# Refining an antibody Fv against HxlR

The target is HxlR, a helix-turn-helix transcriptional activator from Desulfovibrionaceae. The sequence used here may represent a single domain of it.

Target sequence: MKTAIAPCAVKELGDKRYRCFFELTLLVMGGKWKPIVIYHLGRAGVMRFSELRRSMAGVTERMLARQLRELEADGIVTRTVFREVPPRVEYALTDLGRGLVPILEELRDWGAAYEQAMDAEGRFRGPGYENPVPGLRSAV

Starting Fv: VH: EVQLVESGGGLVQPGGSLRLSCAASGFSISDYEMHWVRQAPGKGLEWVAVIDLLDDTIAYADSVKGRFTISADTSKNTAYLQMNSLRAEDTAVYYCARREESELFGFFYWGQGTLVTVSS VL: DIQMTQSPSSLSASVGDRVTITCRASQDVDDFFAWYQQKPGKAPKLLIYSATDLQSGVPSRFSGSGSGTDFTLTISSLQPEDFATYYCQQSDSFPYTFGQGTKVEIK

A model of the two together, with the target as the first chain:
Amino acid sequence: MKTAIAPCAVKELGDKRYRCFFELTLLVMGGKWKPIVIYHLGRAGVMRFSELRRSMAGVTERMLARQLRELEADGIVTRTVFREVPPRVEYALTDLGRGLVPILEELRDWGAAYEQAMDAEGRFRGPGYENPVPGLRSAV
Amino acid sequence: EVQLVESGGGLVQPGGSLRLSCAASGFSISDYEMHWVRQAPGKGLEWVAVIDLLDDTIAYADSVKGRFTISADTSKNTAYLQMNSLRAEDTAVYYCARREESELFGFFYWGQGTLVTVSS
Amino acid sequence: DIQMTQSPSSLSASVGDRVTITCRASQDVDDFFAWYQQKPGKAPKLLIYSATDLQSGVPSRFSGSGSGTDFTLTISSLQPEDFATYYCQQSDSFPYTFGQGTKVEIK
């Protein structure tokens, strides 16, 4: 089938290329790990790297480091290095990054509704099967 | 104060076994990558193995895969290196080392080392 | 495995000299990279972490530069206590690997 629809113009913001704002949002905060990082920082305010790792079971050190580096480069998190021995490093959301927290809360709420729908269809499994990796599961 | 103390080195015959210990104090090993690095007499540094309990990472250098096993006991705050089927080329000073957070790429703390000599 | 190649393997220098040691990674390791100093009979000592960041207690005459594949350790004015062997190391991927070492000797 030959389609006559002309492609939308590509926009550029730094190294990001996109056509619509939804694509830009996904480039900034999309993927498995970035939303989870932002969510935890939104709840805790300030976290050290090891605290993020502990809260995010299944993430490797290298993967988390790259996610945080990208979030910092995109203006979503701040990284603060305190000159002690050894240096203490803390992460927090910027004001721009904090604006994502309500959006992520809506995504979490949708996830809860989805789980409930899958339970009603008999596709949900109990704690032994669905036990998340420890760092993903809240202690509350 | 952070401290790492290796023990368990000694003289062993080829084909023998040793278990090295790295007793940690001043921090919990469950929060950090713990590494073994060795240095043969007159030679450079060679990374041997890592254990990280937070993300279940265990990895080995090719030269020791299948013969060495890294493990940890959080109740004793101690990492271990079980060395089996030892060869003469395993003769080295064995250091344990702690990585800091990943944004701090380097081994900030080292033990003083324990000598393993593999010879007839 | 990522190979780390140091140059030179040894050098002779006088107190006060500027010394430059290079390390090349066989693939991009970003800044997952460190420099160590080792004196005979001692454990290695971290000098530079994350390619460019000076470890606490290390004199400011030491500096690290580079990212990706090419890294440099510079000693701006060599002191008597700086005669040692220097190692580079990548921590981008397992197995972690060290350079072969650079021995800095008094001229």

The site spans a helical surface bearing F49, S50, R53, R54, E61, R62, A65, R66 and R69, the strand residues R79, R88, V89 and Y91, and loops carrying R48, P86 and P87. Antibody residues are marked VH or VL, and unmarked residues belong to HxlR. Numbering runs sequentially along each chain.

Every structure and outcome here comes from computation, with nothing measured at the bench. Each candidate is made from, and compared with, the best design so far, called the working design.

## VH L54→W / VL F32→V

Combining VH L54→W with VL F32→V gives a candidate that ranks far worse than the starting Fv. Originally, VH L54 in CDR-H2 lies against R53 and R54, and VL F32 in CDR-L1 against R62 and R66, using the packing surface that long arginine side chains offer. The candidate cannot be placed reliably on the target. Tryptophan may crowd one patch or valine may fall short of the other, but the effects cannot be separated.

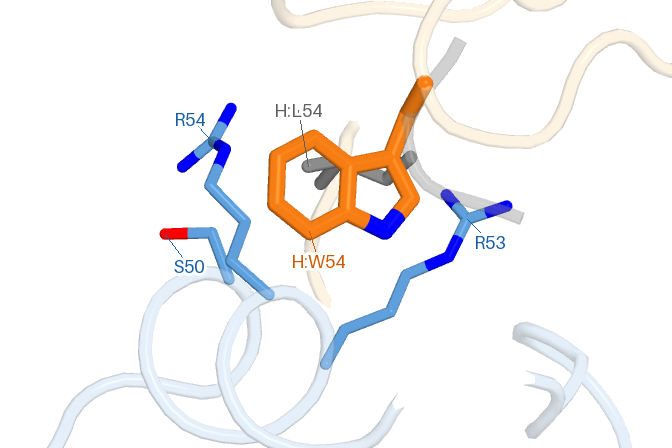
VH L54→W near S50, R53 and R54, with the old side chain gray, the new one orange and target residues blue. The close-ups each come from a single predicted structure, whose polar contacts are dashed; the text follows the consensus of the predictions, so the two can differ.

## VH R99→L

Predicted binding is essentially unchanged by VH R99→L, which is not kept. This CDR-H3 arginine forms a salt bridge with E61, whereas leucine only grazes it. Meanwhile VH E33 pairs with R62, VH E100 meets P87 and VH F105 meets A65, which may offset the lost bridge.

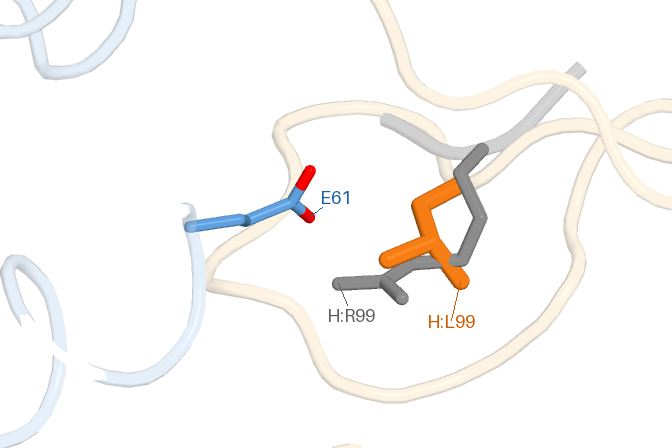
VH R99→L beside target E61.

## VL Y49→D

VL Y49→D brings a large predicted loss. This framework tyrosine makes only glancing contact with P87, and with aspartate no dependable model of the complex emerges. So small a contact does not explain the result; perhaps the ring supports the neighbouring loops.

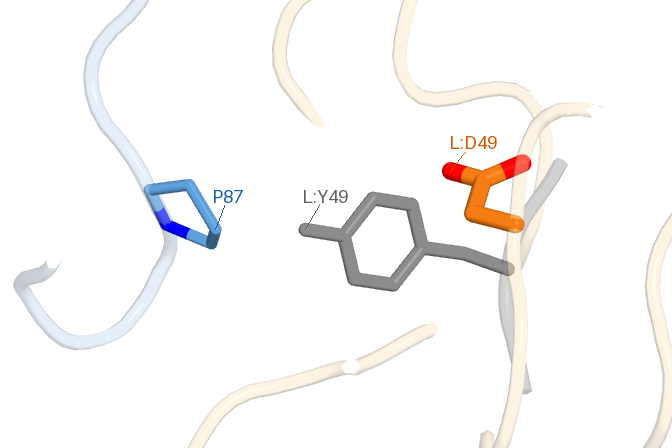
VL Y49→D with target P87.

## VL D92→N

With VL D92→N the Fv ranks about the same, so the starting sequence remains the working design. The CDR-L3 aspartate makes a salt bridge with R66 and a backbone hydrogen bond to R62. Asparagine replaces these with a hydrogen bond to R66, suggesting that a neutral polar group suffices.

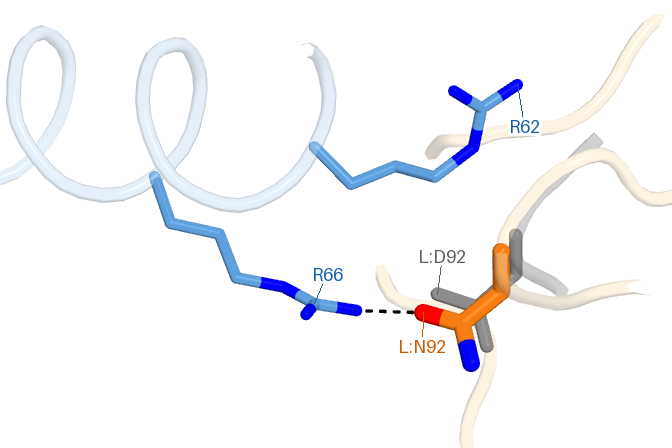
VL D92→N near target R62 and R66.

## VH E103→D / VL Y96→L

The candidate carrying VH E103→D and VL Y96→L is predicted to bind more tightly and becomes the working design. In CDR-H3, VH E103 rests against R79 and pairs with its charge. The shorter aspartate keeps that salt bridge, adds a salt bridge and a backbone hydrogen bond to R69, hydrogen-bonds to Y91 and lies against F49. In CDR-L3, VL L96 gives up the tyrosine's hydrogen bond to R62 and hardly reaches it.

Elsewhere, VH E101 gains a bridge to R54, and VH F105 and VL F32 close onto A65. The aspartate's network is a plausible source of the gain, although neither substitution is tested alone.

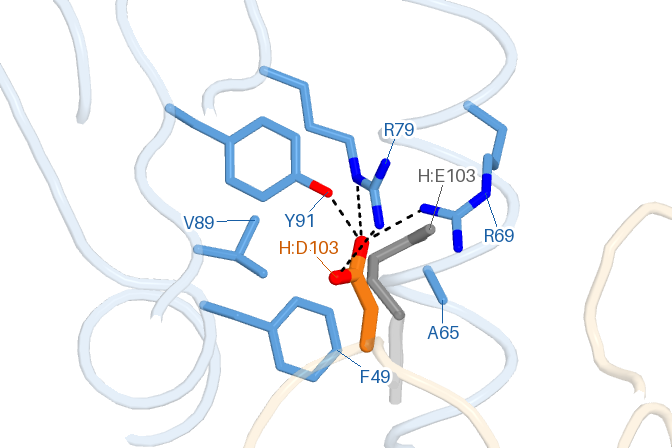
VH E103→D among target F49, R69, R79 and Y91.

## VL D92→N on the updated design

In this background, VL D92→N again leaves predicted binding unchanged and is not carried forward. The salt bridge to R66 once more becomes a hydrogen bond, supporting the idea that charge is optional here.

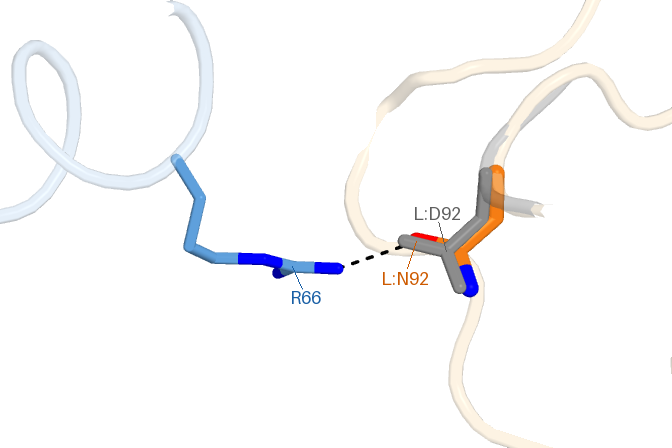
VL D92→N beside target R66.

## VH F108→Q / VL F94→N

Together, VH F108→Q and VL F94→N are predicted to diminish binding sharply. VH F108 in CDR-H3 sits against P87, and VL F94 in CDR-L3 against R62. With both rings replaced by amides, the Fv finds no convincing position. Lost aromatic packing is a likely cause, though either substitution could dominate.

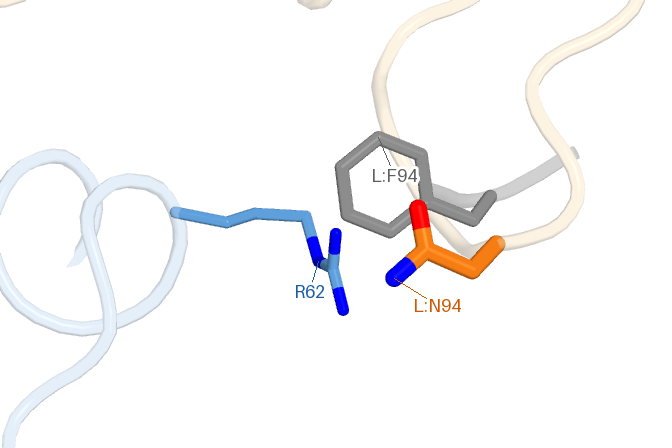
VL F94→N next to target R62.

## VH D103→K

VH D103→K ranks far worse than the working design. The aspartate engages R69, R79 and Y91, while the lysine variant yields no trustworthy complex. A longer, positive side chain would presumably be repelled by the arginines that accommodate the carboxylate.

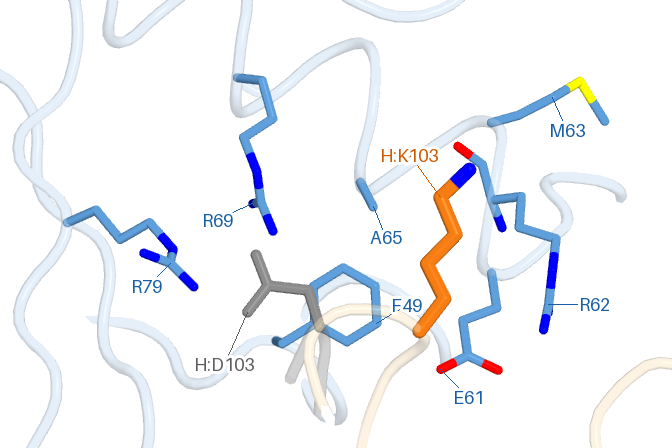
VH D103→K, with the variant laid onto the earlier design's pose, near target F49, E61, R69 and R79.

## VH L104→I

VH L104→I produces neither a predicted gain nor a loss, and leucine stays. Both isomers nestle against P87 and V89 from CDR-H3, so this nonpolar patch seems to accept either shape. Added packing of VH S102 with V89 and VH F105 with E61 accompanies loss of the bridge from VH E101 to R54.

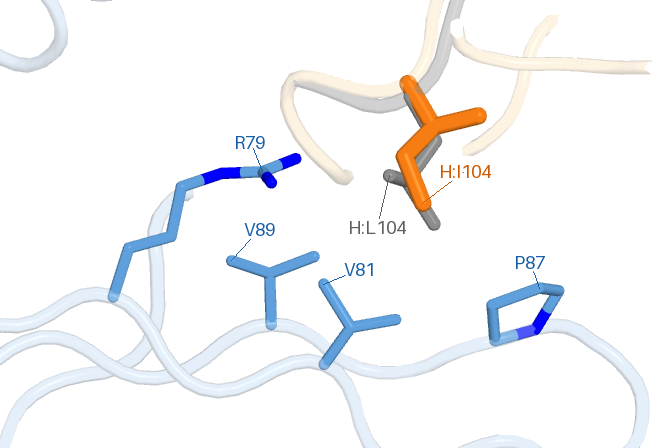
VH L104→I among target R79, V81, P87 and V89.

## VH D103→E / VH L104→I

Predicted binding is greatly reduced when VH D103→E joins VH L104→I. In the working design, these neighbours hold the polar network around R69 and R79 and the packing against P87 and V89; the candidate's placement is too uncertain to assign contacts. Since isoleucine alone is neutral, suspicion falls on glutamate's extra length, by itself or beside the β-branched neighbour.

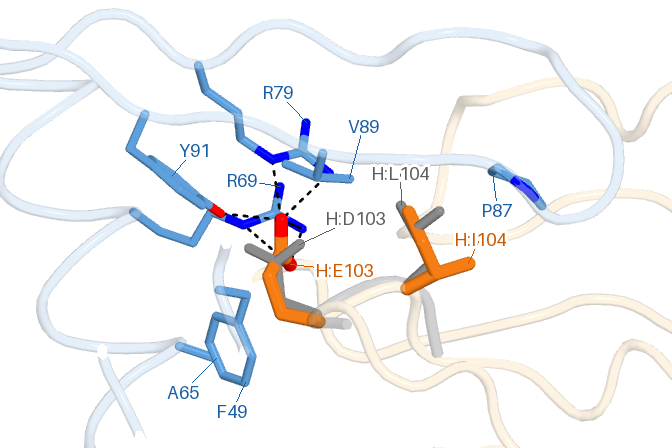
VH D103→E / VH L104→I with target F49, R69, R79, P87, V89 and Y91.

## VL D28→N

The VL D28→N candidate ranks level with the working design and is set aside. This CDR-L1 aspartate only brushes R66, and asparagine has no persistent partner, as befits a peripheral position. Elsewhere, VH S102 gains contact with V89 and VH E101 loses its bridge to R54.

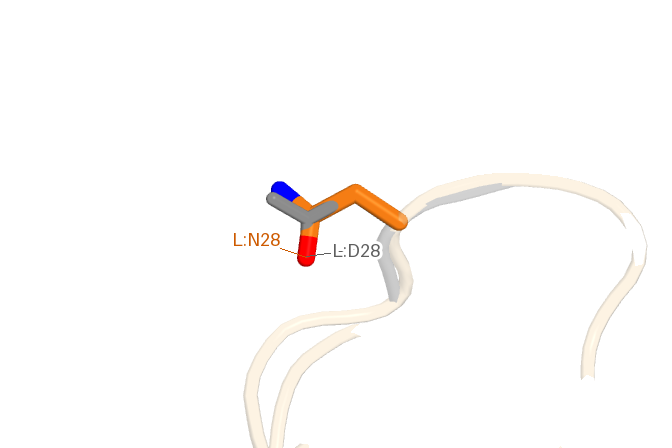
VL D28→N, with the old binder laid onto the new pose and no target residue close enough to draw.

## VH D55→S / VH D103→E

With VH D55→S and VH D103→E, the Fv is predicted to bind more weakly. In CDR-H2, serine trades the salt bridge with R53 for contact with T60. VH E103 still reaches F49, R69, R79 and Y91, but lacks the backbone hydrogen bond to R69. The bridge from VH E101 to R54 and a hydrogen bond from VL Y49 to R83 also disappear. This fits a preference for aspartate at VH 103, although losing the R53 bridge could contribute as well.

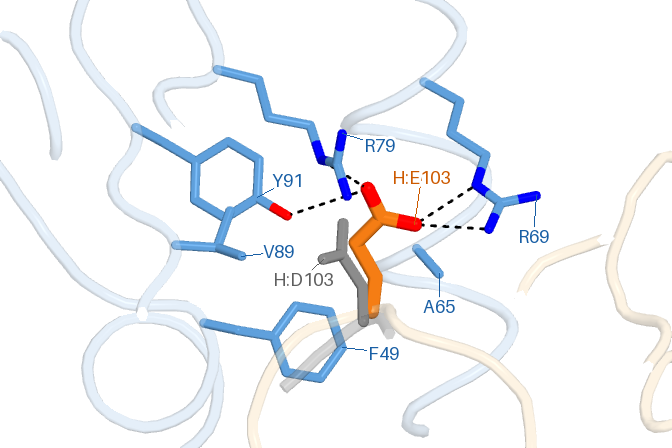
VH D103→E among target F49, A65, R69, R79 and Y91.

## VL D31→F

VL D31→F makes no appreciable difference to predicted binding and is not adopted. The CDR-L1 salt bridge to R69 gives way to a ring lying against A65 and R69. VH D103 loses its backbone bond to R69, and VL Y49 its contacts with R83 and P87. The new packing may roughly repay these losses.

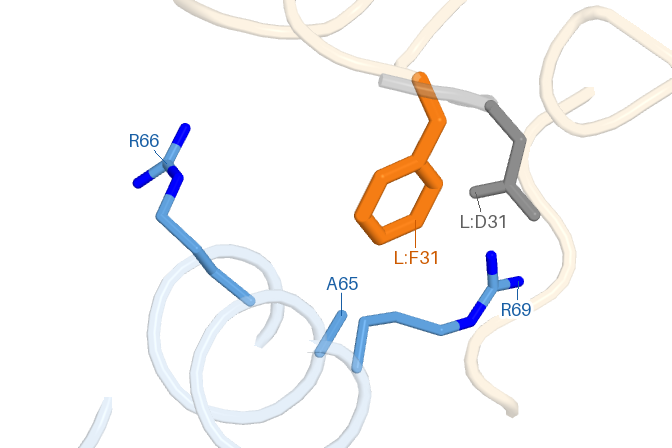
VL D31→F near target A65, R66 and R69.

## VH S102→E

VH S102→E is predicted to boost binding substantially and enters the working design. The serine in CDR-H3 only skims F49, E61 and V89. Glutamate forms a salt bridge with R48, hydrogen-bonds to the backbone of S50 and V89, and runs along R88 and V89. Its length and charge appear to let it use a polar niche beyond serine's reach.

Next door, VH D103 adds a backbone bond to R79 and packing with Y91, while VH D55 bonds to the backbone of E61. VH E100 and VL Y49 lose their packing with P86 and P87, respectively.

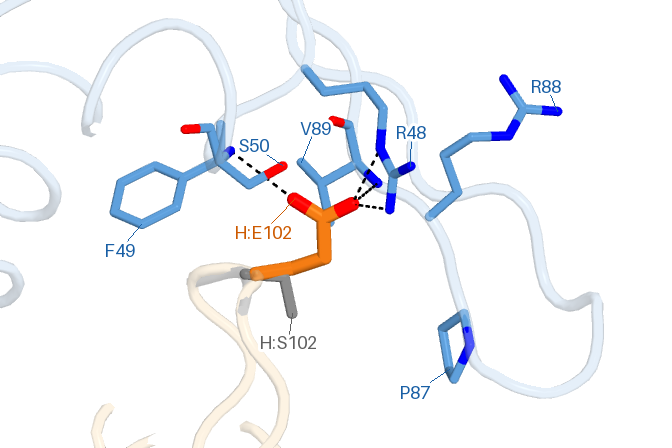
VH S102→E among target R48, F49, S50, R88 and V89.

## VH E100→D

A large predicted loss follows VH E100→D. The CDR-H3 glutamate scarcely meets P86, and aspartate makes similarly faint contact with E61, P86 and P87, so direct contacts explain little. However, VH E102 loses its bond to the S50 backbone, VH D103 loses its backbone bond to R69 and packing with Y91, and VH D52 approaches the like charge of E61. The shorter side chain may alter how the loop presents its other residues.

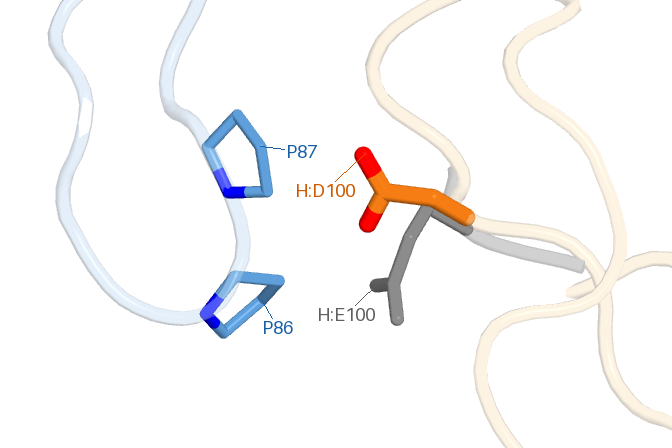
VH E100→D beside target P86 and P87.

## VL D30→L

Predicted binding is improved by VL D30→L, which is carried forward. This CDR-L1 aspartate pairs with R69 in the starting Fv, but in the working design it merely grazes R66. Leucine settles against R66, with no other contact changes. The likely benefit is the exchange of an underused charge for nonpolar packing along the arginine.

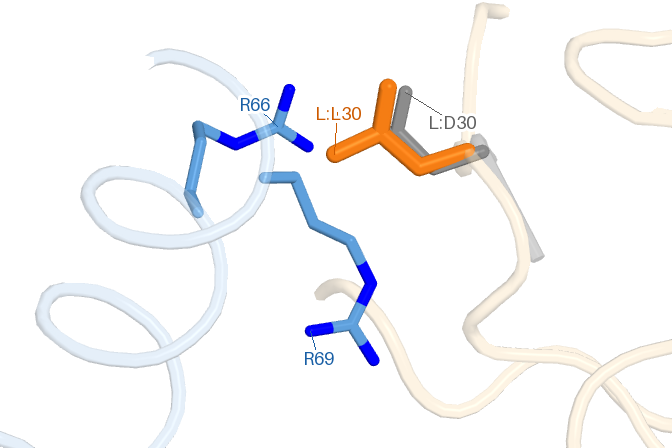
VL D30→L near target R66 and R69.

## VH D103→M

The VH D103→M candidate is predicted to bind far more weakly and is dropped. The Fv shifts, and the aspartate's network with F49, R69, R79 and Y91 gives way to methionine lying against R62 and A65, with a backbone bond to E61. VH E102 loses its links to R48 and S50, and VH E101 its bridge to R54. New contacts from VH E102 and VH L104 apparently cannot compensate, suggesting that the aspartate holds the loop in register.

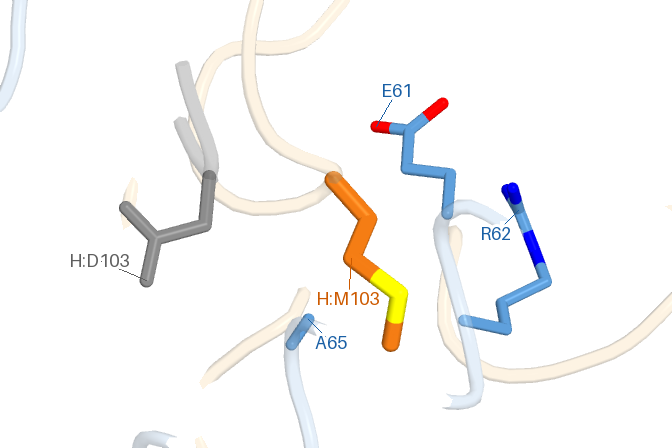
VH D103→M, with the old binder laid onto the new pose, near target E61, R62 and A65.

## VH S102→E / VH E103→D / VL D30→L / VL Y96→L

The best design carries these four substitutions. It ranks far better than the starting Fv, and its interface is modelled with confidence.

Final Fv: VH: EVQLVESGGGLVQPGGSLRLSCAASGFSISDYEMHWVRQAPGKGLEWVAVIDLLDDTIAYADSVKGRFTISADTSKNTAYLQMNSLRAEDTAVYYCARREEEDLFGFFYWGQGTLVTVSS VL: DIQMTQSPSSLSASVGDRVTITCRASQDVLDFFAWYQQKPGKAPKLLIYSATDLQSGVPSRFSGSGSGTDFTLTISSLQPEDFATYYCQQSDSFPLTFGQGTKVEIK

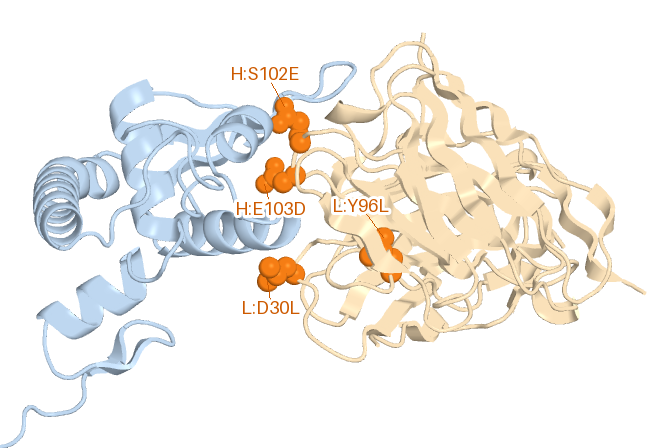
The whole final complex, with HxlR pale blue, the Fv pale orange and side chains that differ from the start as orange spheres.

## What HxlR wants from a binder

The predictions favor a precisely placed acidic CDR-H3 against this arginine-rich site. Glutamate at VH 102 reaches R48 and the backbone of S50 and V89, while aspartate at VH 103 engages R69, R79 and Y91. VH E101 and the acids of CDR-H1 and CDR-H2 add salt bridges around R48, R53 and R54, though their individual worth is untested.

Around these charges, the models favor nonpolar packing: leucine at VL 30 against R66, and leucine or isoleucine at VH 104 against P87 and V89. VH L54, VH F108, VL F32 and VL F94 also look worth keeping, although the evidence comes from paired substitutions. VH 99 and VL 28, 31 and 92 each tolerate the uncharged replacement tried.

The predictions argue against a positive or nonpolar residue at VH 103 and, less cleanly, against glutamate there. They also disfavor aspartate in place of VH E100 or VL Y49, so a position with little direct contact should not be assumed free to change.